The surface this nanobody covers is a largely helical patch on a Bacteroides protein of the PF05708 ("Orthopoxovirus protein") family, where hydrophobic side chains lie among charged ones. All structures and binding changes here are computed predictions, not measurements.

Target sequence: MDRGFLIKYGYFLFIIGCLFSCHELPCDCSVSEELLHEGDIVFRRGTGMASRMVLGLDRKGRYSHVGIVVRHRDRWKVVHAVPGEPDETGDEDFVKMEELGDFFAPDKAVSGALMRFRADSILACKAALKAIEIYNRHTPFDHSYNLKDTSKMYCTELIWFVYRWTGMGGMKQPDVELNIPGLSGTYLFPSDVAALDGLVLITNY

Starting nanobody: QVQLQESGGGLVQAGGSLRLSCAASGSLSDFSVMTWYRQAPGKQREWVATMFGNGPIEYASSVEGRFTLSRDNAKNTVYLQMNSLKPEDTAVYYCNLLRVRGQYWGQGTQVTVSS

Co-folded model of the target and the binder:
């Protein structure tokens, strides 16, 4: 275990905490189902420590987490890879599927956005089906944040993977190189996903 | 409702081969995702292989190179050719169909690989 990571994580959280001196009030982030399409990408801004860390590292970011909208058993759901939200106490962090209301629950989200690739609804539908298939495999959350290891996934990697997998054009590699001691490496942040070519904002929450 | 029927399981010695079939009662399309899973007694369900539409195909690392997934659209059937079988491949094999509006499971077929 890298002791330097734990020390820098604590130091980094202190800096982030000092930057967010204002209270973020819970919002009603209910999403109108009439706006949803399969393959839509939902973003949320959380209030927890992990969300504050992501927002501090993602210098352009308004959101700390991302998921993909799917149609499953006649209901709209979100598939996402999220740490620390297992379905049952003691379960590993698997790719999960949940209601939009749970994804945007007041204790999970103070704001959000709905975004869409408008160019090809067929590819968006295929991405949604792939996300469900990844959920069905019980794919574990990637605590190492390794984009090259598709046997585990983190939130942005899931979105990138399912759309790249469809063969959608214009999928640039949106890696962000961090040069912070103890956190050095290549990462994919929510703002990188939001900046993908062809992805357009449908609405804010 | 789509019904799935697996067949082709049985007893085989290590190093042998079996071909599993999964026949769907309805048409398979480019949006039909056909997956094989397996479950040994007392263990969790394990993903084996997936075919999205008529391709691409993905395999679990434990079976890659030994198993081959294929599809016959005229018969609405997906096949899992299993070669170089090992005792660790012993399980009930389940077919799964994922579509835009539903997910369907077969009843399973037993594969037993003896040493």
């Amino acid at each position: 275990m890298d002791r330097g990571f734990l020390i820098k994580y604590g130091y980094f959280l202190f800096i982030i905490g000092c930057l967010f001196s204002c209270h973020e009030l819970p919002c009603d982030c209910s999403v109108s189902e009439e706006l949803l399409h399969e393959g839509d990408i939902v973003f949320r801004r959380g209030t927890g420590m992990a969300s504050r860390m992501v927002l501090g590292l993602d210098r352009k970011g308004r959101y700390s987490h991302v998921g993909i909208v799917v149609r499953h058993r006649d209901r709209w759901k979100v598939v996402h890879a999220v740490p620390g939200e297992p379905d049952e106490t003691g379960d590993e962090d698997f790719v999960k599927m949940e209601e939009l209301g749970d994804f945007f629950a007041p204790d999970k989200a103070v704001s959000g956005a709905l975004m869409r690739f408008r160019a090809d609804s067929i590819l968006a539908c295929k991405a949604a089906l792939k996300a469900i298939e990844i959920y069905n495999r019980h794919t574990p959350f990637d605590h190492s944040y390794n984009l090259k290891d598709t046997s585990k996934m983190y939130c942005t990697e899931l979105i990138w993977f399912v759309y790249r997998w469809t063969g959608m054009g214009g999928m640039k590699q949106p890696d962000v190189e961090l040069n912070i001691p103890g956190l050095s490496g290549t990462y994919l942040f929510p703002s990188d996903v939001a900046a993908l070519d062809g992805l357009v904002l449908i609405t804010n929450y | 409702q789509v019904q799935l029927q697996e067949s082709g399981g049985g007893l085989v010695q290590a190093g042998g081969s079996l071909r599993l079939s999964c026949a769907a009662s309805g048409s398979l399309s480019d949006f039909s995702v056909m997956t094989w899973y397996r479950q040994a007694p007392g263990k969790q369900r394990e993903w084996v292989a997936t075919m999205f539409g008529n391709g691409p195909i993905e395999y679990a690392s434990s079976v890659e190179g030994r198993f081959t997934l294929s599809r016959d659209n005229a018969k609405n059937t997906v096949y899992l050719q299993m070669n170089s079988l090992k005792p660790e491949d012993t399980a009930v094999y389940y077919c799964n169909l994922l579509r835009v509006r539903g997910q369907y499971w077969g009843q399973g077929t037993q594969v037993t690989v003896s040493s």

Numbering runs sequentially along each chain, not by an antibody scheme. Replacements are always in the binder, and each step is compared with the baseline, the best design so far.

Step 1 changes aspartate 30 to tyrosine, phenylalanine 31 to tryptophan, glutamate 58 to arginine and glutamine 103 to histidine. In CDR1, Asp30 grazes target Lys126, and Phe31 rests on target Ile122, Cys125, Lys126 and Leu129. Glu58 in CDR2 forms salt bridges with target Lys130 and Arg137, while Gln103 in CDR3 hydrogen-bonds to target Asn136. If these replacements are made, predicted binding is much poorer. No reliable pose emerges. Arginine facing positive partners is a plausible cause, though it is not tested alone.

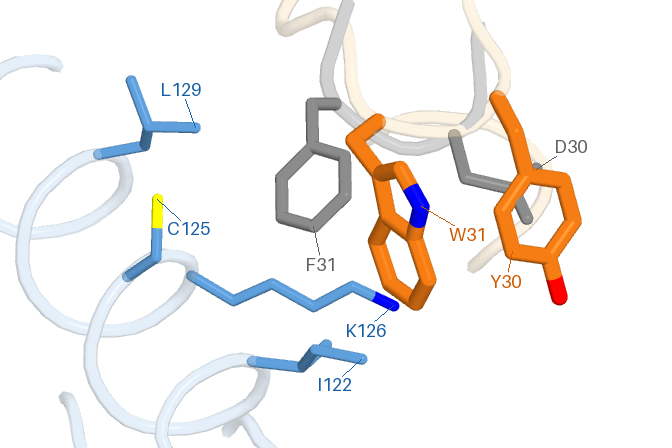
Phenylalanine 31 to tryptophan and aspartate 30 to tyrosine, overlaid on the earlier pose near target Ile122, Cys125, Lys126 and Leu129, with old side chains gray, new ones orange and target residues blue. In every panel, a dashed line is a polar contact in that particular model; a bond that most other predictions lack is treated as absent in the text.

Step 2 changes proline 56 to leucine and arginine 101 to lysine. Pro56 in CDR2 lies against target Trp165, and Arg101 in CDR3 brushes target Asp74. The predicted binding call is a large loss. The complex is too uncertain to read, but losing proline's rigidity may unsettle CDR2.

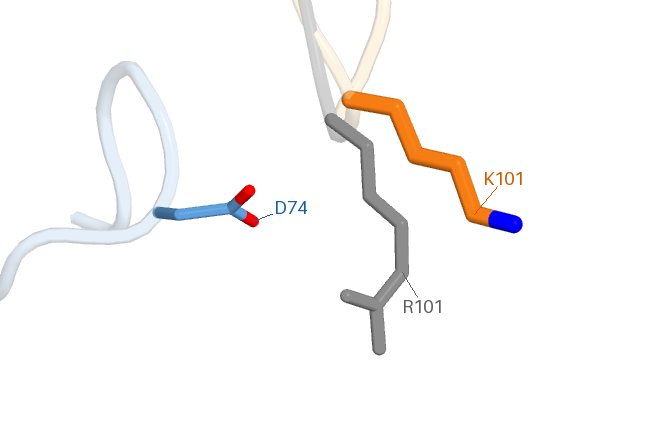
Arginine 101 to lysine, near target Asp74.

Step 3 changes arginine 99 to lysine and glutamine 103 to glutamate, both in CDR3. Arg99 only skims target Leu129, and Gln103 bonds to target Asn136. In this variant, the predicted bond with the target is stronger, and it becomes the baseline. Lys99 remains marginal, whereas Glu103 keeps the Asn136 bond, adds one to target His72 and forms a salt bridge with target Arg73. An acid beside that basic loop probably explains the gain.

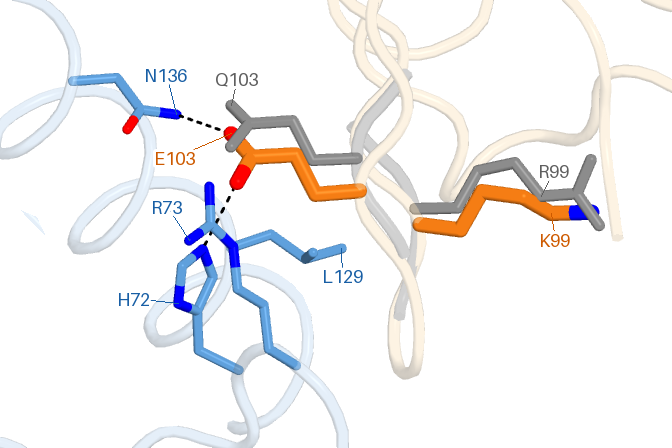
Glutamine 103 to glutamate and arginine 99 to lysine, with target His72, Arg73, Leu129 and Asn136.

Step 4 changes phenylalanine 31 to threonine, leucine 98 to methionine, arginine 101 to serine and glutamate 103 to isoleucine. Phe31 and CDR3's Leu98 flank target Leu129, Arg101 now pairs with target Glu38, and Glu103 holds target His72, Arg73 and Asn136. With these made, binding is expected to be far poorer. There is no dependable pose. Isoleucine cannot make glutamate's polar bonds, but any of the replacements could contribute.

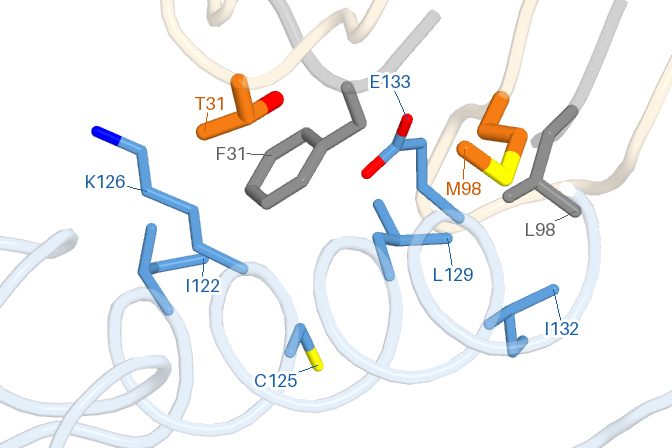
Phenylalanine 31 to threonine and leucine 98 to methionine, with target Ile122, Cys125, Lys126, Leu129, Ile132 and Glu133.

Step 5 changes aspartate 30 to threonine and phenylalanine 52 to proline. Asp30 grazes target Lys126, and Phe52 in CDR2 covers target Leu129, Lys130 and Trp165. The computed call is a loss. Thr30 stays peripheral, and Pro52 reaches only Trp165. Binder Phe31 and Leu98 also slip off Leu129, so uncovering that hydrophobic side chain may be the cost.

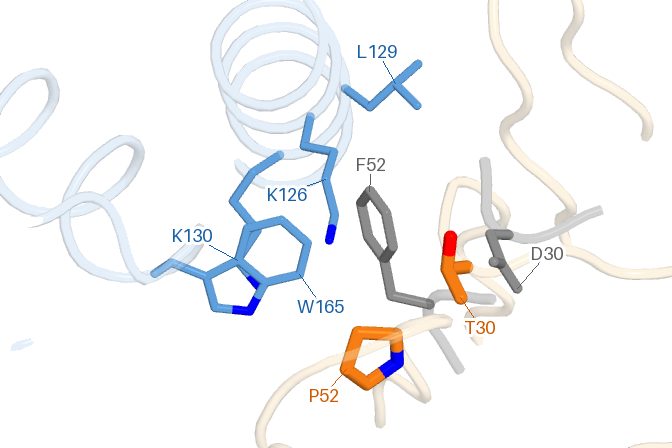
Phenylalanine 52 to proline and aspartate 30 to threonine, with target Lys126, Leu129, Lys130 and Trp165.

Step 6 changes threonine 50 to aspartate, lysine 99 to glutamate, valine 100 to isoleucine and arginine 101 to lysine. Thr50 in CDR2 hydrogen-bonds to target Glu133, Lys99 and Val100 have only glancing contacts, and Arg101 pairs with target Glu38. The modelled bond is much weaker than in the baseline. No pose is trustworthy, though Asp50 would be expected to repel Glu133.

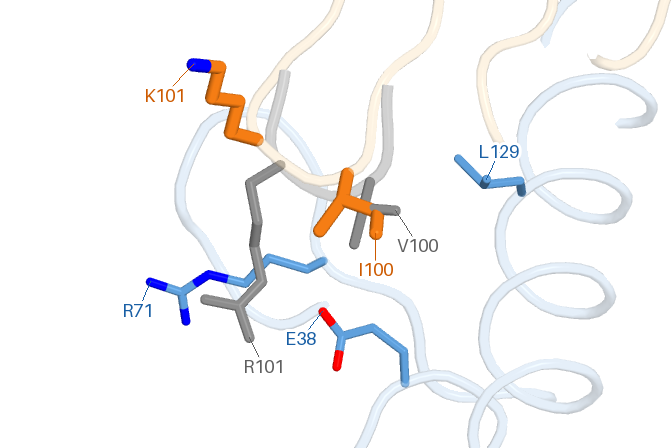
Arginine 101 to lysine and valine 100 to isoleucine, overlaid on the earlier pose near target Glu38, Arg71 and Leu129.

Step 7 changes phenylalanine 52 to leucine and glutamate 58 to arginine. Phe52 spans target Leu129, Lys130 and Trp165, and Glu58 bridges target Lys130 and Arg137. If both are made, predicted binding is far poorer. The binder finds no convincing placement. The charge reversal shared with step 1 is again the natural suspect.

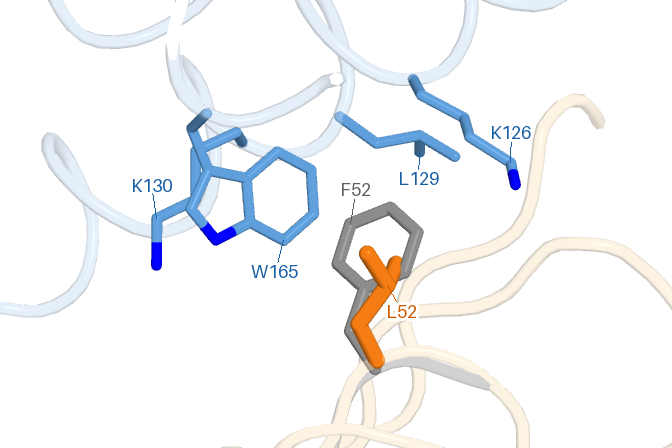
Phenylalanine 52 to leucine, overlaid on the earlier pose near target Lys126, Leu129, Lys130 and Trp165.

Step 8 changes aspartate 30 to tryptophan, threonine 50 to histidine, glutamate 58 to aspartate and arginine 101 to histidine. Asp30 brushes target Lys126, Thr50 bonds to target Glu133, and Glu58 and Arg101 make their salt bridges. The predicted call is a heavy loss. Without a credible pose, crowding at position 50 and shorter reach at 58 remain guesses.

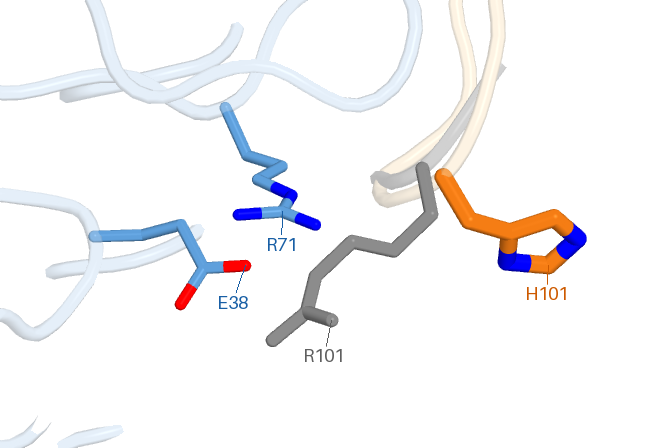
Arginine 101 to histidine, overlaid on the earlier pose near target Glu38 and Arg71.

Step 9 changes valine 100 to proline and arginine 101 to glycine. Val100 skims target Glu38, Arg71 and Leu129, while Arg101 pairs with Glu38 but presses against the like-charged Arg71. In this variant, the computed bond is stronger, making it the baseline. Pro100 settles on target Cys125 and Leu129, and Gly101 forms backbone-to-backbone hydrogen bonds with target Arg73 and Asp74. Together they probably let CDR3 turn closer to the target while removing a repulsion.

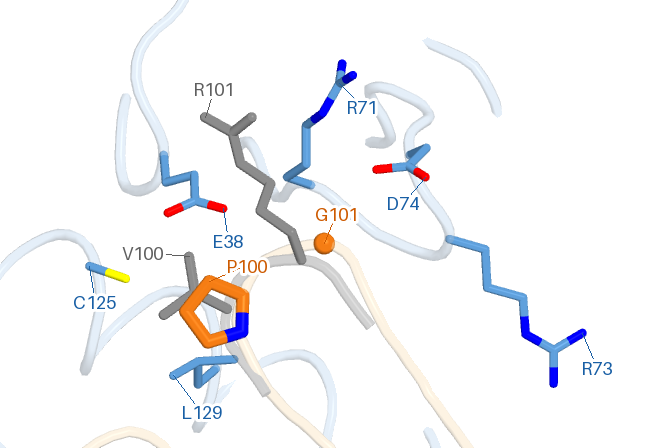
Arginine 101 to glycine and valine 100 to proline, with target Glu38, Arg71, Arg73, Asp74, Cys125 and Leu129.

Step 10 changes phenylalanine 31 to isoleucine and phenylalanine 52 to serine. Both rings touch target Lys126 and Leu129, with Phe31 extending to target Ile122 and Cys125, and Phe52 to target Lys130 and Trp165. With both made, predicted binding is comparable, and the baseline stays. Ile31 keeps only Lys126, Ser52 keeps only Trp165, and binder Gly101 loses its backbone bonds. New contacts from binder Val33 and Trp47 to target Glu133 may compensate.

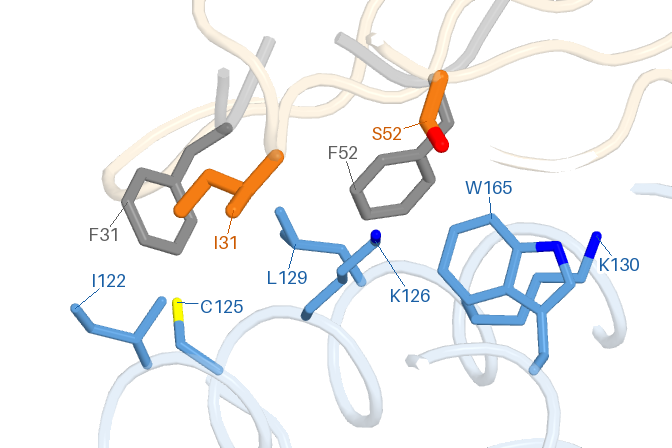
Phenylalanine 31 to isoleucine and phenylalanine 52 to serine, with target Ile122, Cys125, Lys126, Leu129, Lys130 and Trp165.

Step 11 repeats those two replacements and adds leucine 28 to isoleucine and glycine 55 to isoleucine. Neither Leu28 in CDR1 nor Gly55 in CDR2 has a steady target contact. The predicted call is a gain, and all four enter the baseline. Ile55 lies against target Lys126, Trp165 and Thr166, while binder Pro56 leaves Trp165. Comparison with step 10 points to the added pair, and since Ile28 still makes no steady contact, the new packing by Ile55 is the likelier cause.

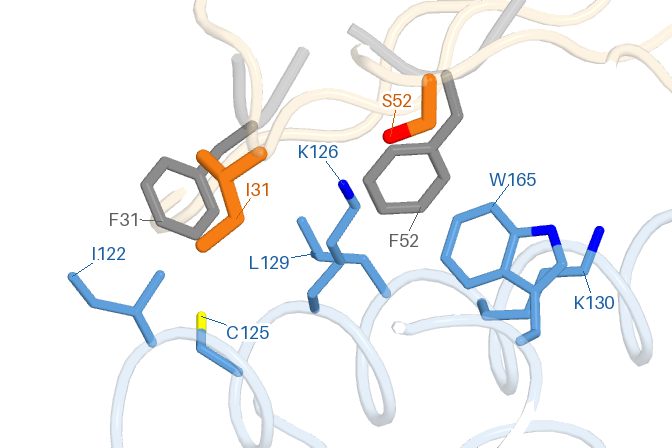
Phenylalanine 31 to isoleucine and phenylalanine 52 to serine in this variant, with target Ile122, Cys125, Lys126, Leu129, Lys130 and Trp165.

Step 12 changes serine 52 to threonine and leucine 98 to phenylalanine. Ser52 touches target Trp165, and Leu98 nestles among target Leu129, Ile132 and Glu133. The modelled bond is far weaker than in the baseline. No clear pose results, perhaps because a ring is too bulky for the leucine's place.

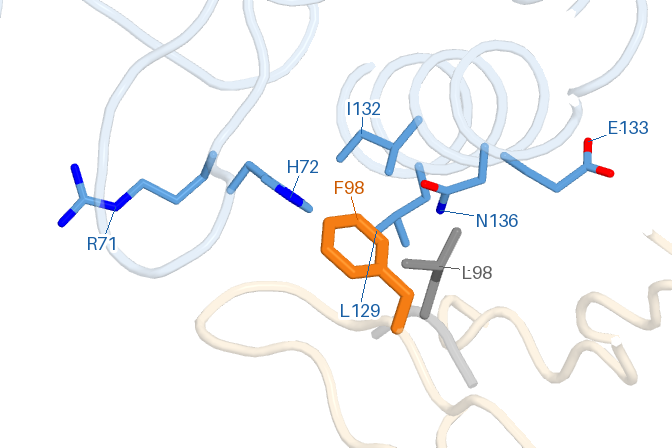
Leucine 98 to phenylalanine, with target Arg71, His72, Leu129, Ile132, Glu133 and Asn136.

Step 13 changes serine 32 to aspartate and methionine 34 to leucine, CDR1 positions with no steady target contact. If these are made, binding is expected to be comparable, so neither is kept. Asp32 just brushes target Leu129 and Leu34 stays out of contact, consistent with a minor role for both.

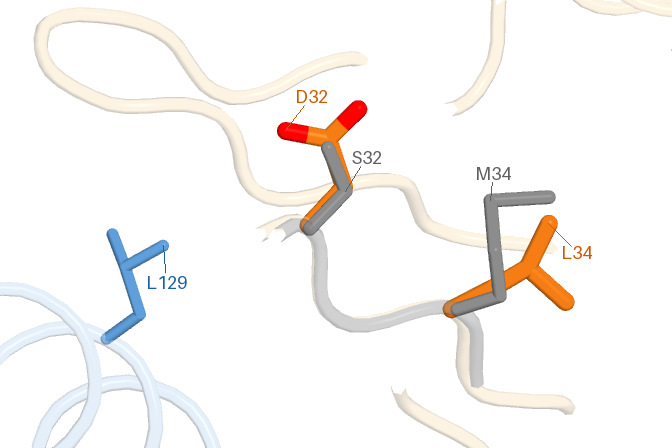
Serine 32 to aspartate and methionine 34 to leucine, with target Leu129.

Step 14 changes glutamate 58 to aspartate and lysine 99 to arginine. Glu58 bridges target Lys130 and Arg137 and hydrogen-bonds to target Trp165, while Lys99 skims target Leu129. The computed call is a loss. Arg99 is just as marginal, but Asp58 keeps only the Arg137 bridge. The shorter acid apparently cannot reach the other partners.

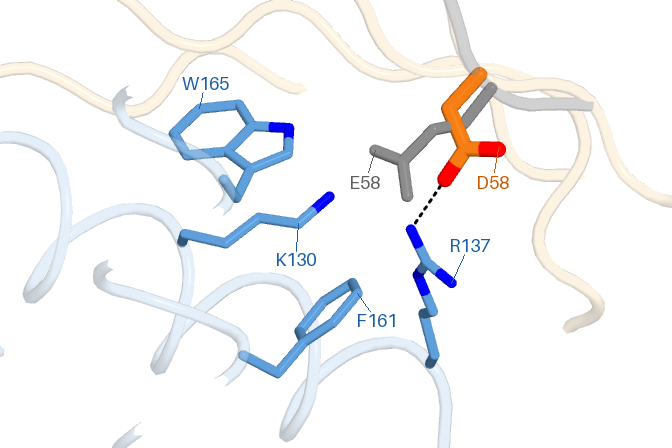
Glutamate 58 to aspartate, with target Lys130, Arg137, Phe161 and Trp165.

Step 15 changes threonine 50 to leucine and isoleucine 55 to threonine. Thr50 bonds to target Glu133, and Ile55 covers target Lys126, Trp165 and Thr166. In this variant, the predicted bond is weaker. Leu50 touches Glu133 but cannot hydrogen-bond to it, and Thr55 bonds to Lys126 but gives up Thr166. Either the lost hydroxyl or the reduced packing could be responsible.

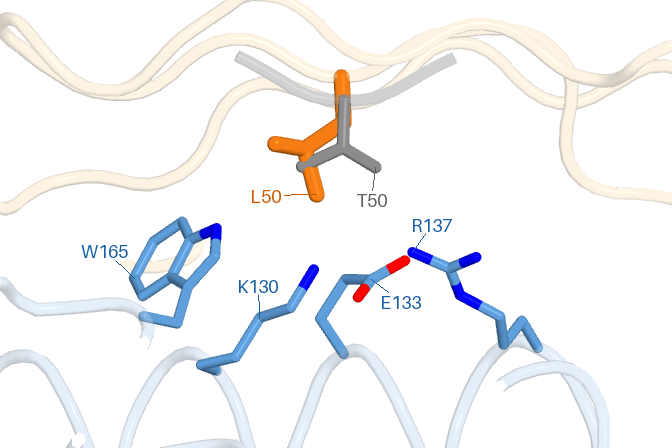
Threonine 50 to leucine, with target Lys130, Glu133, Arg137 and Trp165.

Step 16 changes serine 52 to glycine and leucine 98 to asparagine. Ser52 meets target Trp165, and Leu98 sits on target Leu129, Ile132 and Glu133. With both made, predicted binding is much poorer. Gly52 hardly reaches Trp165. Asn98 still touches Leu129 and Ile132 and bonds to the Leu129 backbone, but a polar amide probably suits this hydrophobic spot badly.

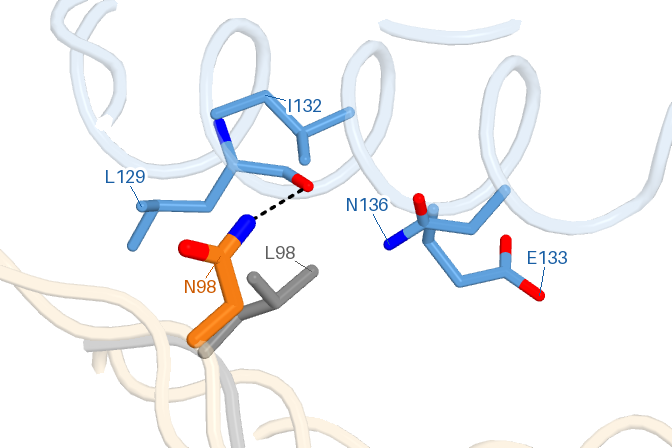
Leucine 98 to asparagine, with target Leu129, Ile132, Glu133 and Asn136.

Step 17 changes valine 33 to alanine and leucine 98 to tyrosine. Val33 in CDR1 and Leu98 both rest on target Leu129 and Glu133, with Leu98 also on target Ile132. The predicted call is a large loss. The pose is unresolved, though crowding by a ring would fit step 12, and alanine offers less packing.

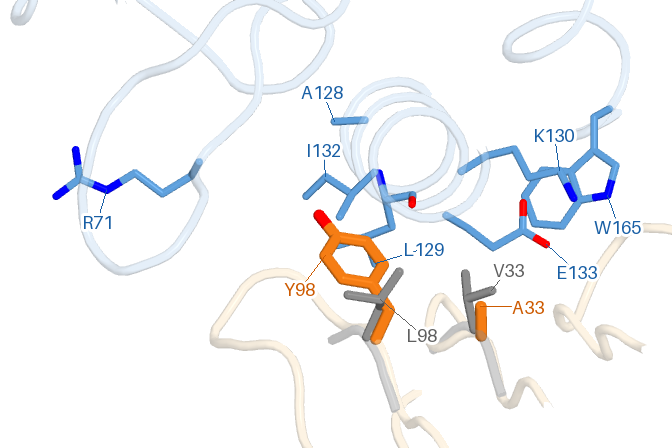
Leucine 98 to tyrosine and valine 33 to alanine, overlaid on the earlier pose near target Leu129, Ile132 and Glu133.

The best design is that of step 11, which also carries the replacements of steps 3 and 9. It has a confidently modelled interface and is predicted to bind far better than the start.

Final nanobody: QVQLQESGGGLVQAGGSLRLSCAASGSISDISVMTWYRQAPGKQREWVATMSGNIPIEYASSVEGRFTLSRDNAKNTVYLQMNSLKPEDTAVYYCNLLKPGGEYWGQGTQVTVSS

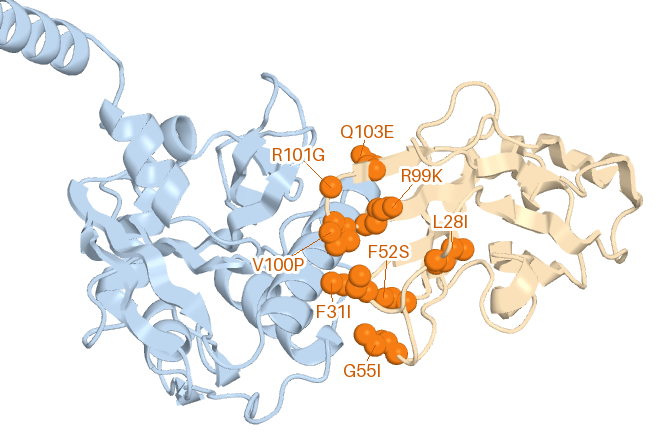
The whole final complex, with the target pale blue, the binder pale orange and side chains that differ from the start as orange spheres.

The predictions favor compact hydrophobic side chains along the target helix: binder Leu98 and Val33 over target Leu129 and Glu133, and binder Ile31 and Pro100 at target Cys125. They also favor binder Ile55 across target Lys126, Trp165 and Thr166, with a small Ser52 alongside and glycine following Pro100. The polar anchors are a full-length glutamate at binder position 58 for target Lys130, Arg137 and Trp165, a hydroxyl at 50 for target Glu133, and glutamate at 103 for target His72 and Asn136. Binder framework residues Tyr37, Arg45 and Trp47 support these at target Glu133, Asn136 and Arg137, and no step replaces them.

The predictions disfavor variants with a positive or shortened side chain at binder position 58, an acidic or bulky one at 50, or an aromatic or polar one at 98. Each was tried only alongside other replacements, so these cautions are inferences from recurring outcomes and local chemistry.